Mutational analysis of a minibinder against a DUF59 domain-containing protein

The target was a DUF59 domain-containing protein, represented by this sequence: MLTCNYPPEALKNKIFEEISNIRDPESGQTLREKKLIDYIHINDENVAVVFGPPNKFSLKSTCVYIGKKIKQIIIKVCPGKKIKVTIRHHKYEDEINNIISKS

The starting design was a 65-residue minibinder: MSFEERKEQIKRLVRQEAAKQRIPKAIADMVISEVKQDLRHAETFDDLDFILGAAIGFIRNYAAQ

The two are predicted to dock like this:
């Protein structure tokens, strides 16, 4: 099993930089520009990221895409950790989160 | 243009953009379905503009990949 090669503090910074560059497929703006990353928590076993939708009526499909991209990046940066990526503040957040968790 | 007429226009515009960009039928159908759901919850012309913008943006960026 591959392990993460970054110190914990550097790991959080690496994850933030990578996921902040994801582009919202509806606007072409980055998650950094739209300030959509609410929370990143990392411990020895887990990585958790909470994000919000790009706009008031963002498609479920947009939100699923972003959540899956975040998950893919974390898998690449720190393989072997348990990953939880969650959207909040969307009327369909339960459905979106279920899809993201199964990807 | 009335609120209801704008809703119908939005559905047409989204369908037109999906056809123009030649995105897969399954993707186009999904976007239209989500637009229809959101249109039921729209209360203002600004809401309608958000719905249209999100759908068109998604289609164009999907096609650009």
């Amino acid at each position: 099993m591959l392990t993460c090669n970054y110190p914990p503090e550097a790991l959080k910074n690496k994850i933030f930089e990578e996921i902040s560059n994801i582009r919202d497929p509806e606007s072409g703006q980055t998650l950094r520009e739209k300030k959509l990353i609410d929370y990143i928590h990392i411990n020895d076993e887990n990585v958790a990221v909470v994000f919000g939708p790009p706009n008031k009526f963002s498609l479920k499909s947009t939100c699923v895409y972003i959540g899956k991209k975040i998950k893919q990046i974390i898998i690449k940066v720190c393989p072997g950790k348990k990953i939880k990526v969650t959207i909040r503040h969307h009327k369909y957040e339960d459905e979106i989160n279920n899809i993201i968790s199964k990807s | 243009m009335s609120f209801e007429e704008r809703k119908e226009q939005i559905k047409r515009l989204v369908r037109q953009e999906a056809a123009k960009q030649r995105i897969p039928k399954a993707i186009a159908d999904m976007v239209i379905s989500e637009v229809k759901q959101d249109l039921r919850h729209a209360e203002t012309f600004d809401d309608l503009d958000f719905i249209l913008g999100a759908a068109i943006g998604f289609i164009r960026n999907y096609a650009a990949q």

Structures and changes in binding alike were predicted by computation, not measured in the laboratory.

The first variant carried A54Y in helix 3 of the binder, where Ala54 lay against Glu26 in a target loop. With this mutation, predicted binding fell sharply below that of the parent, meaning the best design so far. The variant could not be placed on the target with confidence, possibly because there was no room for a tyrosine ring.

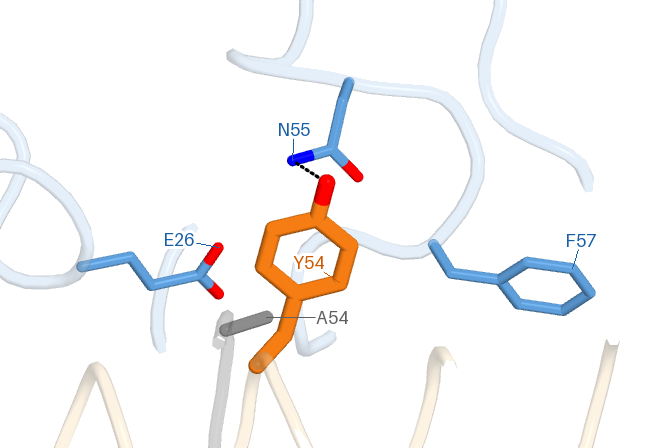
A54Y beside target Glu26, Asn55 and Phe57, with the old side chain in gray, the new one in orange and target residues in blue. The close-ups each come from a single predicted structure, whose polar contacts are dashed; the text follows the consensus of the predictions, so the two can differ.

F50L changed a helix 3 phenylalanine that rested on target Asn55 and Phe57. The computed verdict was that it stabilized binding, and this variant became the parent. Leu50 touched only Phe57, so added contacts did not explain the gain. A smaller hydrophobic side chain may simply have fitted better beside the target's ring.

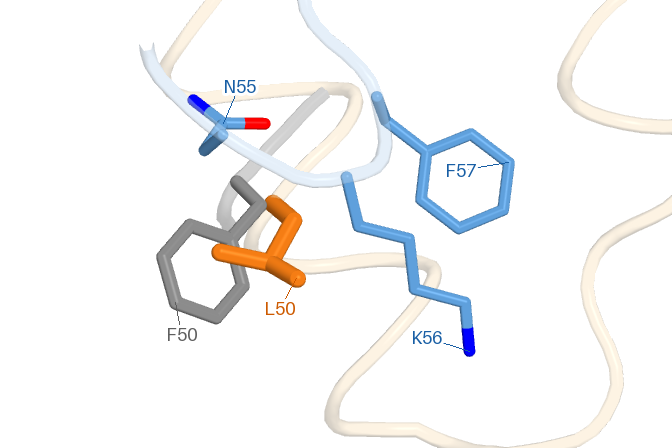
F50L with target Asn55, Lys56 and Phe57.

E34Q altered helix 2, where Glu34 lay against target Leu59 and Lys60 and hydrogen-bonded to the backbone of Lys60 and Ser61 and to the Ser61 side chain. Following this mutation, the target was predicted to be bound far worse than by the parent. Gln34 kept the packing but none of the hydrogen bonds. Lys60 and Ser61 begin a target helix, and exposed backbone amides at such sites favor a negative charge, which the neutral glutamine probably could not replace.

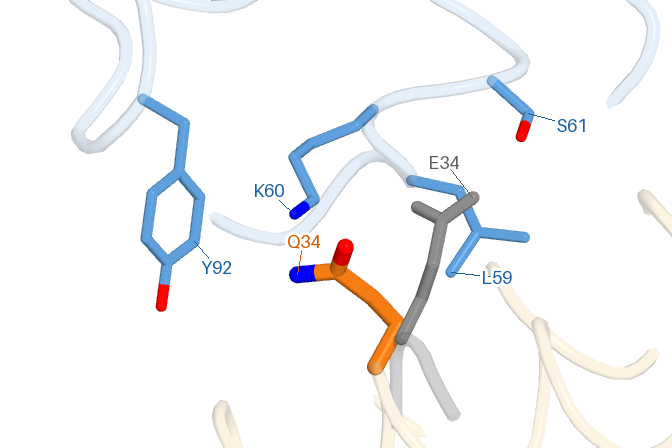
E34Q with target Leu59, Lys60, Ser61 and Tyr92.

Q37E replaced a helix 2 glutamine that hydrogen-bonded to target Lys60. Judged against the parent, it diminished predicted binding. Rather than pairing with the lysine, Glu37 packed against and hydrogen-bonded to target Tyr92, while binder His41 lost its own bond to that tyrosine and helix 3 lost contacts with target Pro25. The exchange of partners apparently cost more than it returned.

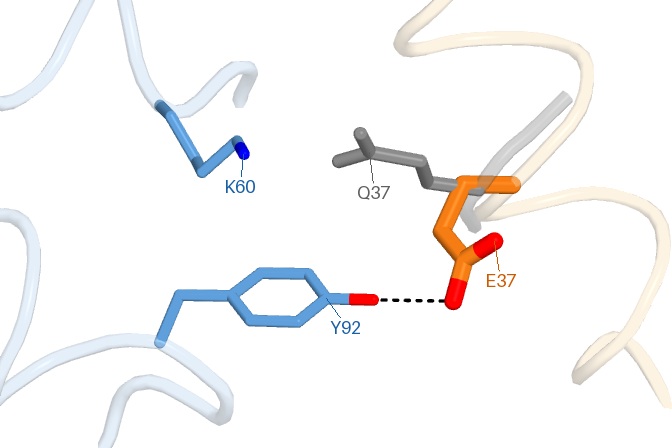
Q37E with target Lys60 and Tyr92.

In helix 3, N61V removed an asparagine that touched target Pro25 and hydrogen-bonded to the backbone of Pro25 and Glu26. The variant was expected to bind much more weakly than the parent. Val61 still reached Pro25, but its side chain could form no hydrogen bonds, and binder Met30, Val31 and Phe58 also lost contacts. This suggested that the asparagine helped to seat the wider interface.

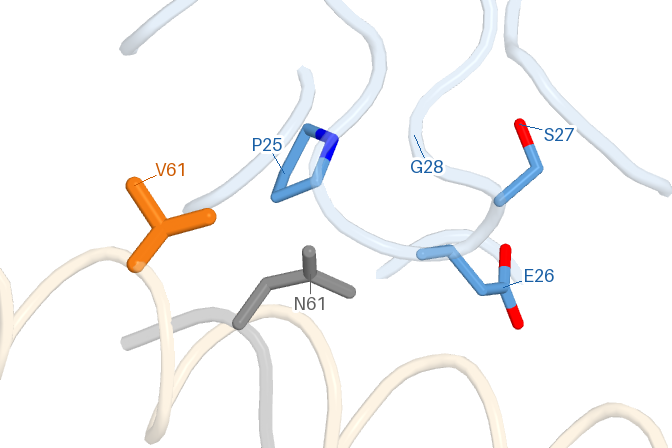
N61V with target Pro25, Glu26, Ser27 and Gly28.

H41D put an acid in helix 2, where His41 leaned on target Lys91 and hydrogen-bonded to Tyr92. Predicted binding stayed about where it was, and the parent was retained. Asp41 reproduced both interactions, which probably accounted for the neutral result, although binder Phe58 lost touch with target Pro25.

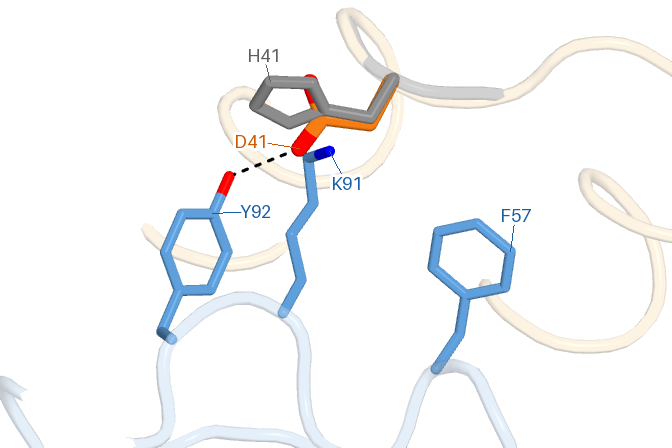
H41D with target Phe57, Lys91 and Tyr92.

L50Q exchanged the binder leucine lying against target Phe57 for a polar residue of similar size. In the prediction, the change was destabilizing for binding. Gln50 still met Phe57, while binder Asn61 lost its hydrogen bond to the target Pro25 backbone. An amide was presumably a poorer partner than leucine for the nonpolar ring.

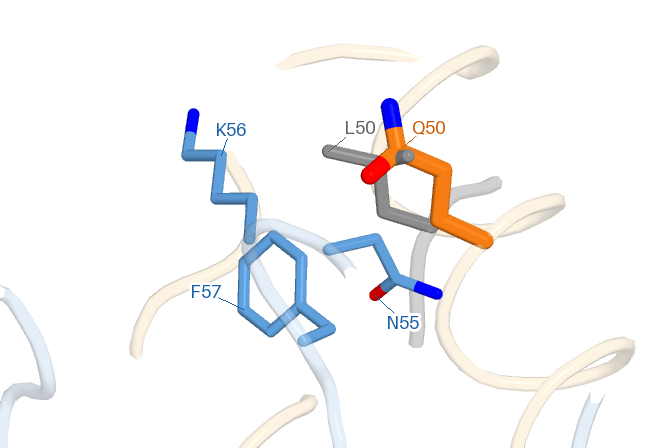
L50Q with target Asn55, Lys56 and Phe57.

D38S shortened and neutralized a helix 2 residue that touched target Phe57. Asp38 had formed a salt bridge with target Lys91 in the starting design, but no longer did so in the parent. After this mutation the target was predicted to be bound better, and D38S was carried forward with F50L. Ser38 stayed against Phe57 and binder Leu50 gained contact with target Lys56, although binder Asn61 gave up its bond to target Pro25. The gain plausibly came from removing an unpaired charge from beside the aromatic ring.

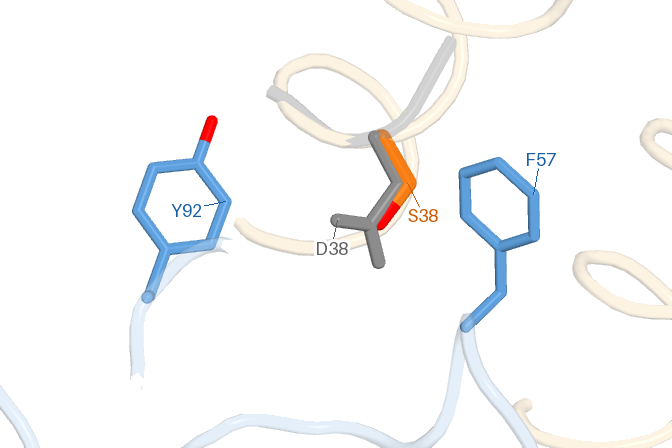
D38S with target Phe57 and Tyr92.

N61V was then made in the F50L/D38S parent, whose Asn61 hydrogen-bonded only to the backbone of target Glu26. Relative to that parent, it conferred greatly diminished predicted binding. Val61 rested on target Pro25, and binder Gln37 and His41 lost their hydrogen bonds to target Lys60 and Tyr92. The link to Glu26 thus appeared important even without the bond to Pro25.

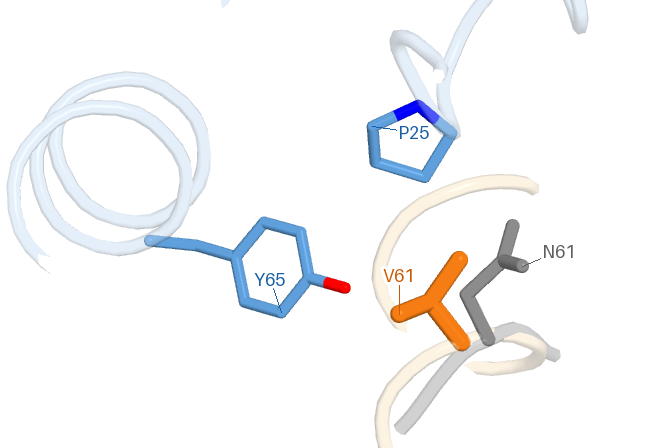
N61V with target Pro25 and Tyr65, the old binder laid onto the new pose.

E34S placed a short hydroxyl side chain where the binder's glutamate had bonded to target Lys60 and Ser61. This variant was expected to bind far more weakly than the parent. Ser34 touched only target Leu59, and binder Ser38 and Leu50 lost contacts with the target loop running from Asn55 to Phe57. Serine was uncharged and probably too short to reach the start of the target helix.

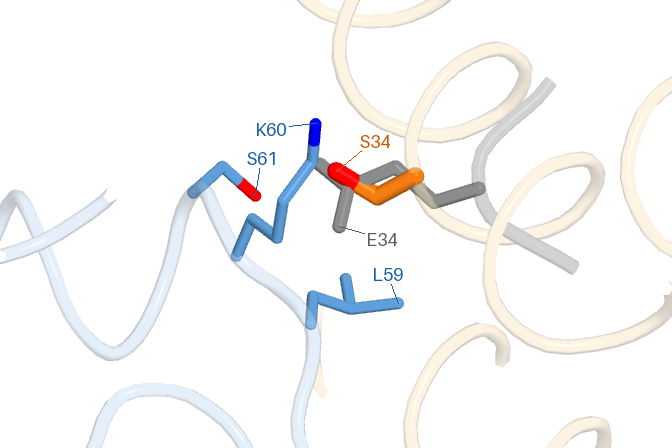
E34S with target Leu59, Lys60 and Ser61.

E34A reduced the same glutamate, the partner of target Leu59, Lys60 and Ser61, to a methyl side chain. Modelled binding dropped steeply. Ala34 only grazed Leu59, and since no contacts changed elsewhere, the loss most likely reflected the glutamate's own interactions.

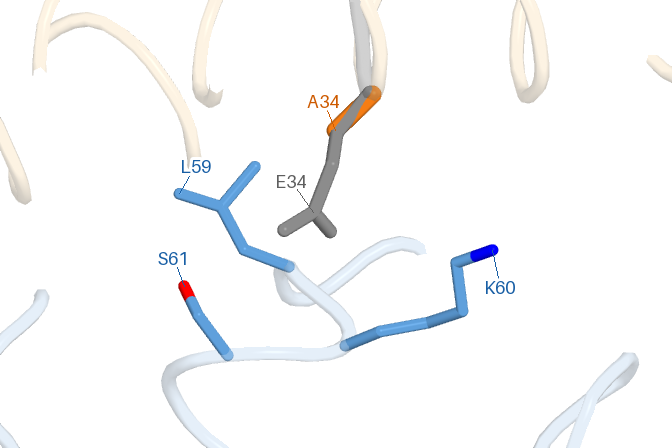
E34A with target Leu59, Lys60 and Ser61.

D47F introduced an aromatic ring into helix 3, where Asp47 formed a salt bridge with target Lys56 and touched Phe57. The change was computed to be strongly destabilizing for binding. Phe47 lay against both residues, but the salt bridge was gone and binder Leu50 no longer reached Lys56. Nonpolar contact seemed unable to stand in for the charge pair.

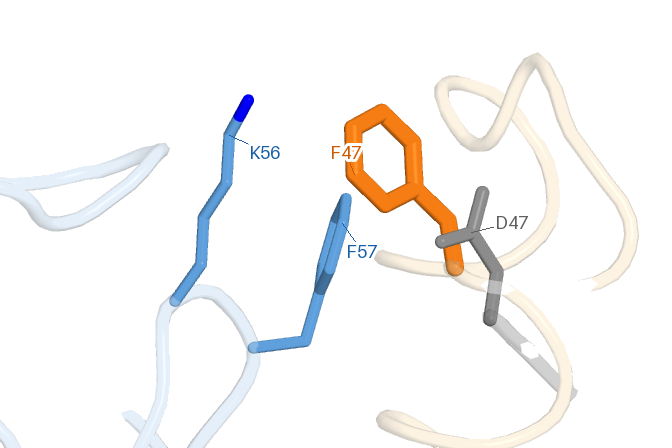
D47F with target Lys56 and Phe57.

E34V set a branched, nonpolar residue in place of the binder glutamate bonded to target Lys60 and Ser61. Following it, the target was predicted to be held far less well than by the parent. No reliable arrangement of the complex emerged, so new contacts could not be assessed, but valine's lack of polar side-chain atoms was a likely cause.

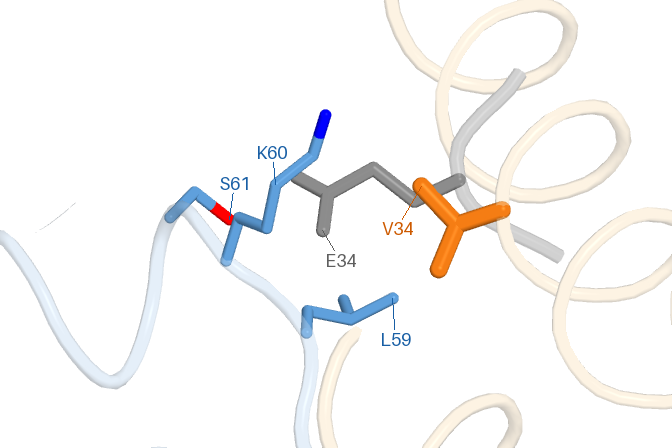
E34V with target Leu59, Lys60 and Ser61.

E34F put a large ring at that binder position, where glutamate had packed along target Leu59 and Lys60. Compared with the parent, it conferred much poorer predicted binding. Phe34 spread across target Phe57, Ser58, Leu59, Lys60 and Tyr92 but made no hydrogen bonds. Broader contact apparently could not compensate for the lost polar interactions.

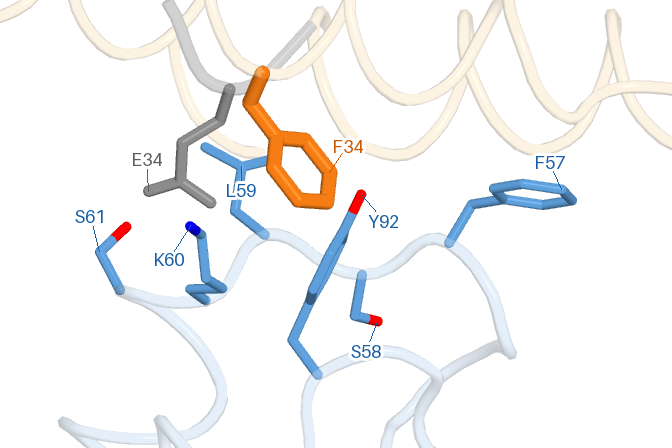
E34F with target Phe57, Ser58, Leu59, Lys60, Ser61 and Tyr92.

D47T replaced the binder aspartate paired with target Lys56 by a small, neutral, polar residue. The variant was expected to bind much less tightly than the parent. Thr47 retained only the contact with target Phe57, and binder Ser38, His41 and Leu50 also lost interactions. Together with D47F, this pointed to the negative charge as the feature needed at position 47.

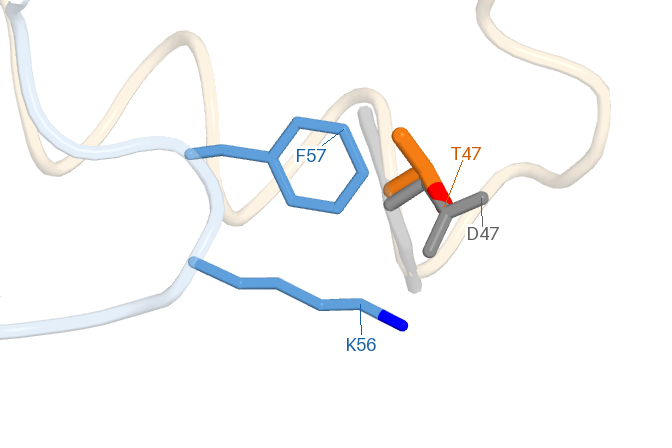
D47T with target Lys56 and Phe57.

E34Y substituted a hydroxyl-bearing ring for the binder glutamate that engaged target Lys60 and Ser61. Predicted binding went down by a wide margin. Tyr34 hydrogen-bonded to the backbone of target Phe57 and lay against Phe57, Ser58 and Leu59, while binder Gln37 and His41 lost their hydrogen bonds. A bond to the neighboring loop was seemingly no substitute for those to the start of the target helix.

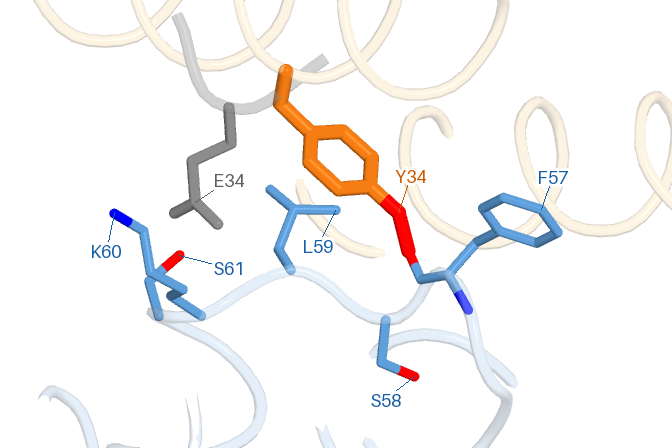
E34Y with target Phe57, Ser58, Leu59, Lys60 and Ser61.

H41D was next made in the F50L/D38S parent, where His41 still touched target Lys91 and hydrogen-bonded to Tyr92. Here the computed effect was stabilizing for binding, and F50L/D38S/H41D became the parent. Asp41 both bonded to and packed against Tyr92, the backbone of binder Leu50 gained a hydrogen bond to target Asn55, and binder Ala54 met target Ser58. Only D38S distinguished this background from the one in which H41D had been neutral. An acid at position 41 may have become useful once the like charge of Asp38, a helical turn away, was gone.

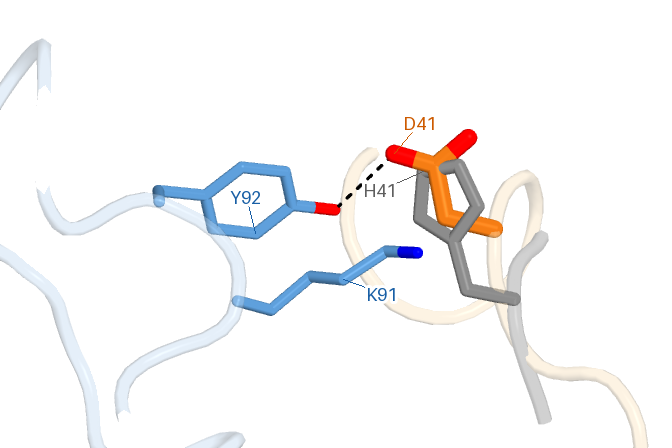
H41D with target Lys91 and Tyr92.

E34V was introduced into this new parent, whose Glu34 kept its hydrogen bonds to target Lys60 and Ser61. Afterwards the target was predicted to be bound far worse. Val34 touched only target Leu59, binder Gln37 lost its bond to Lys60, and binder Ala54 parted from target Ser58. The gain at position 41 did not appear to relieve the dependence on glutamate.

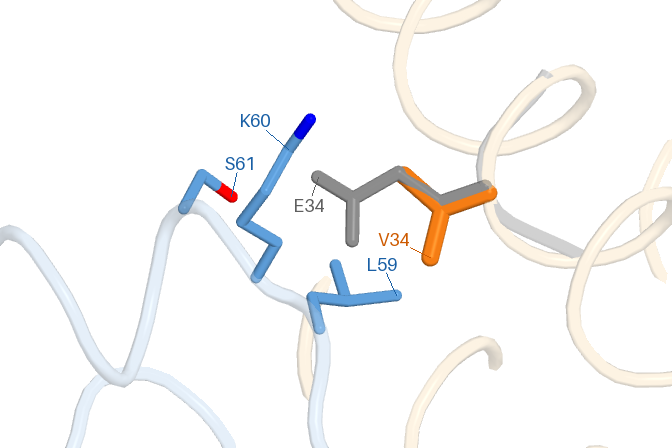
E34V with target Leu59, Lys60 and Ser61.

I51L moved the branch point of a helix 3 side chain that rested on target Phe57. Judged against the parent, it reduced predicted binding. Leu51 still touched Phe57. Binder Ala42 and Phe58 gained contacts with target Phe57 and Glu26, respectively, and binder Ala54 lost target Ser58. These changes did not clearly explain the result, though isoleucine may have matched the ring's shape more closely.

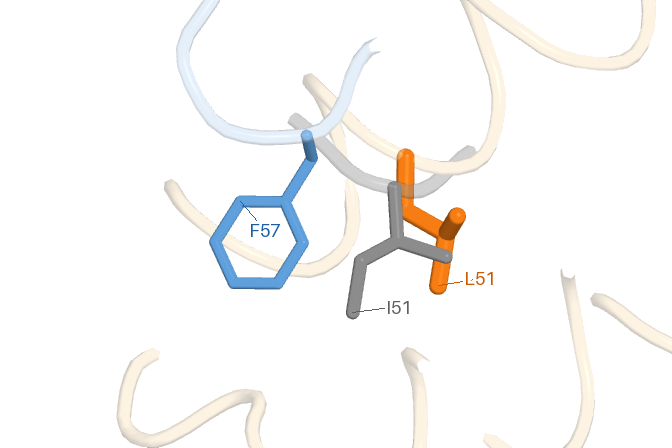
I51L with target Phe57.

The best design overall was F50L/D38S/H41D, predicted to bind far better than the starting design and modelled with a confident interface: MSFEERKEQIKRLVRQEAAKQRIPKAIADMVISEVKQSLRDAETFDDLDLILGAAIGFIRNYAAQ

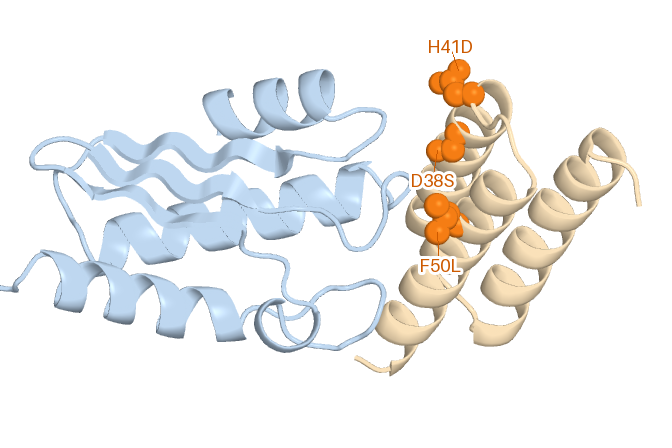
The final complex, with the target in pale blue, the binder in pale orange and the side chains that differ from the start as orange spheres.

Taken together, the predictions favored a binder with three polar anchors: Glu34 hydrogen-bonded to target Lys60 and Ser61 at the start of a helix, Asp47 paired with target Lys56, and Asn61 bonded to the backbone of target Glu26. Around target Phe57 they favored aliphatic side chains of particular shape, leucine at binder position 50 and isoleucine at 51, with a small, neutral serine at 38. Glutamine was preferred at binder position 37, facing target Lys60, and aspartate at 41, facing target Tyr92, although the latter helped only alongside Ser38. The predictions argued against tyrosine at 54, glutamine at 50, glutamate at 37 and every tested replacement of the three anchors, even when the new side chain touched more of the target.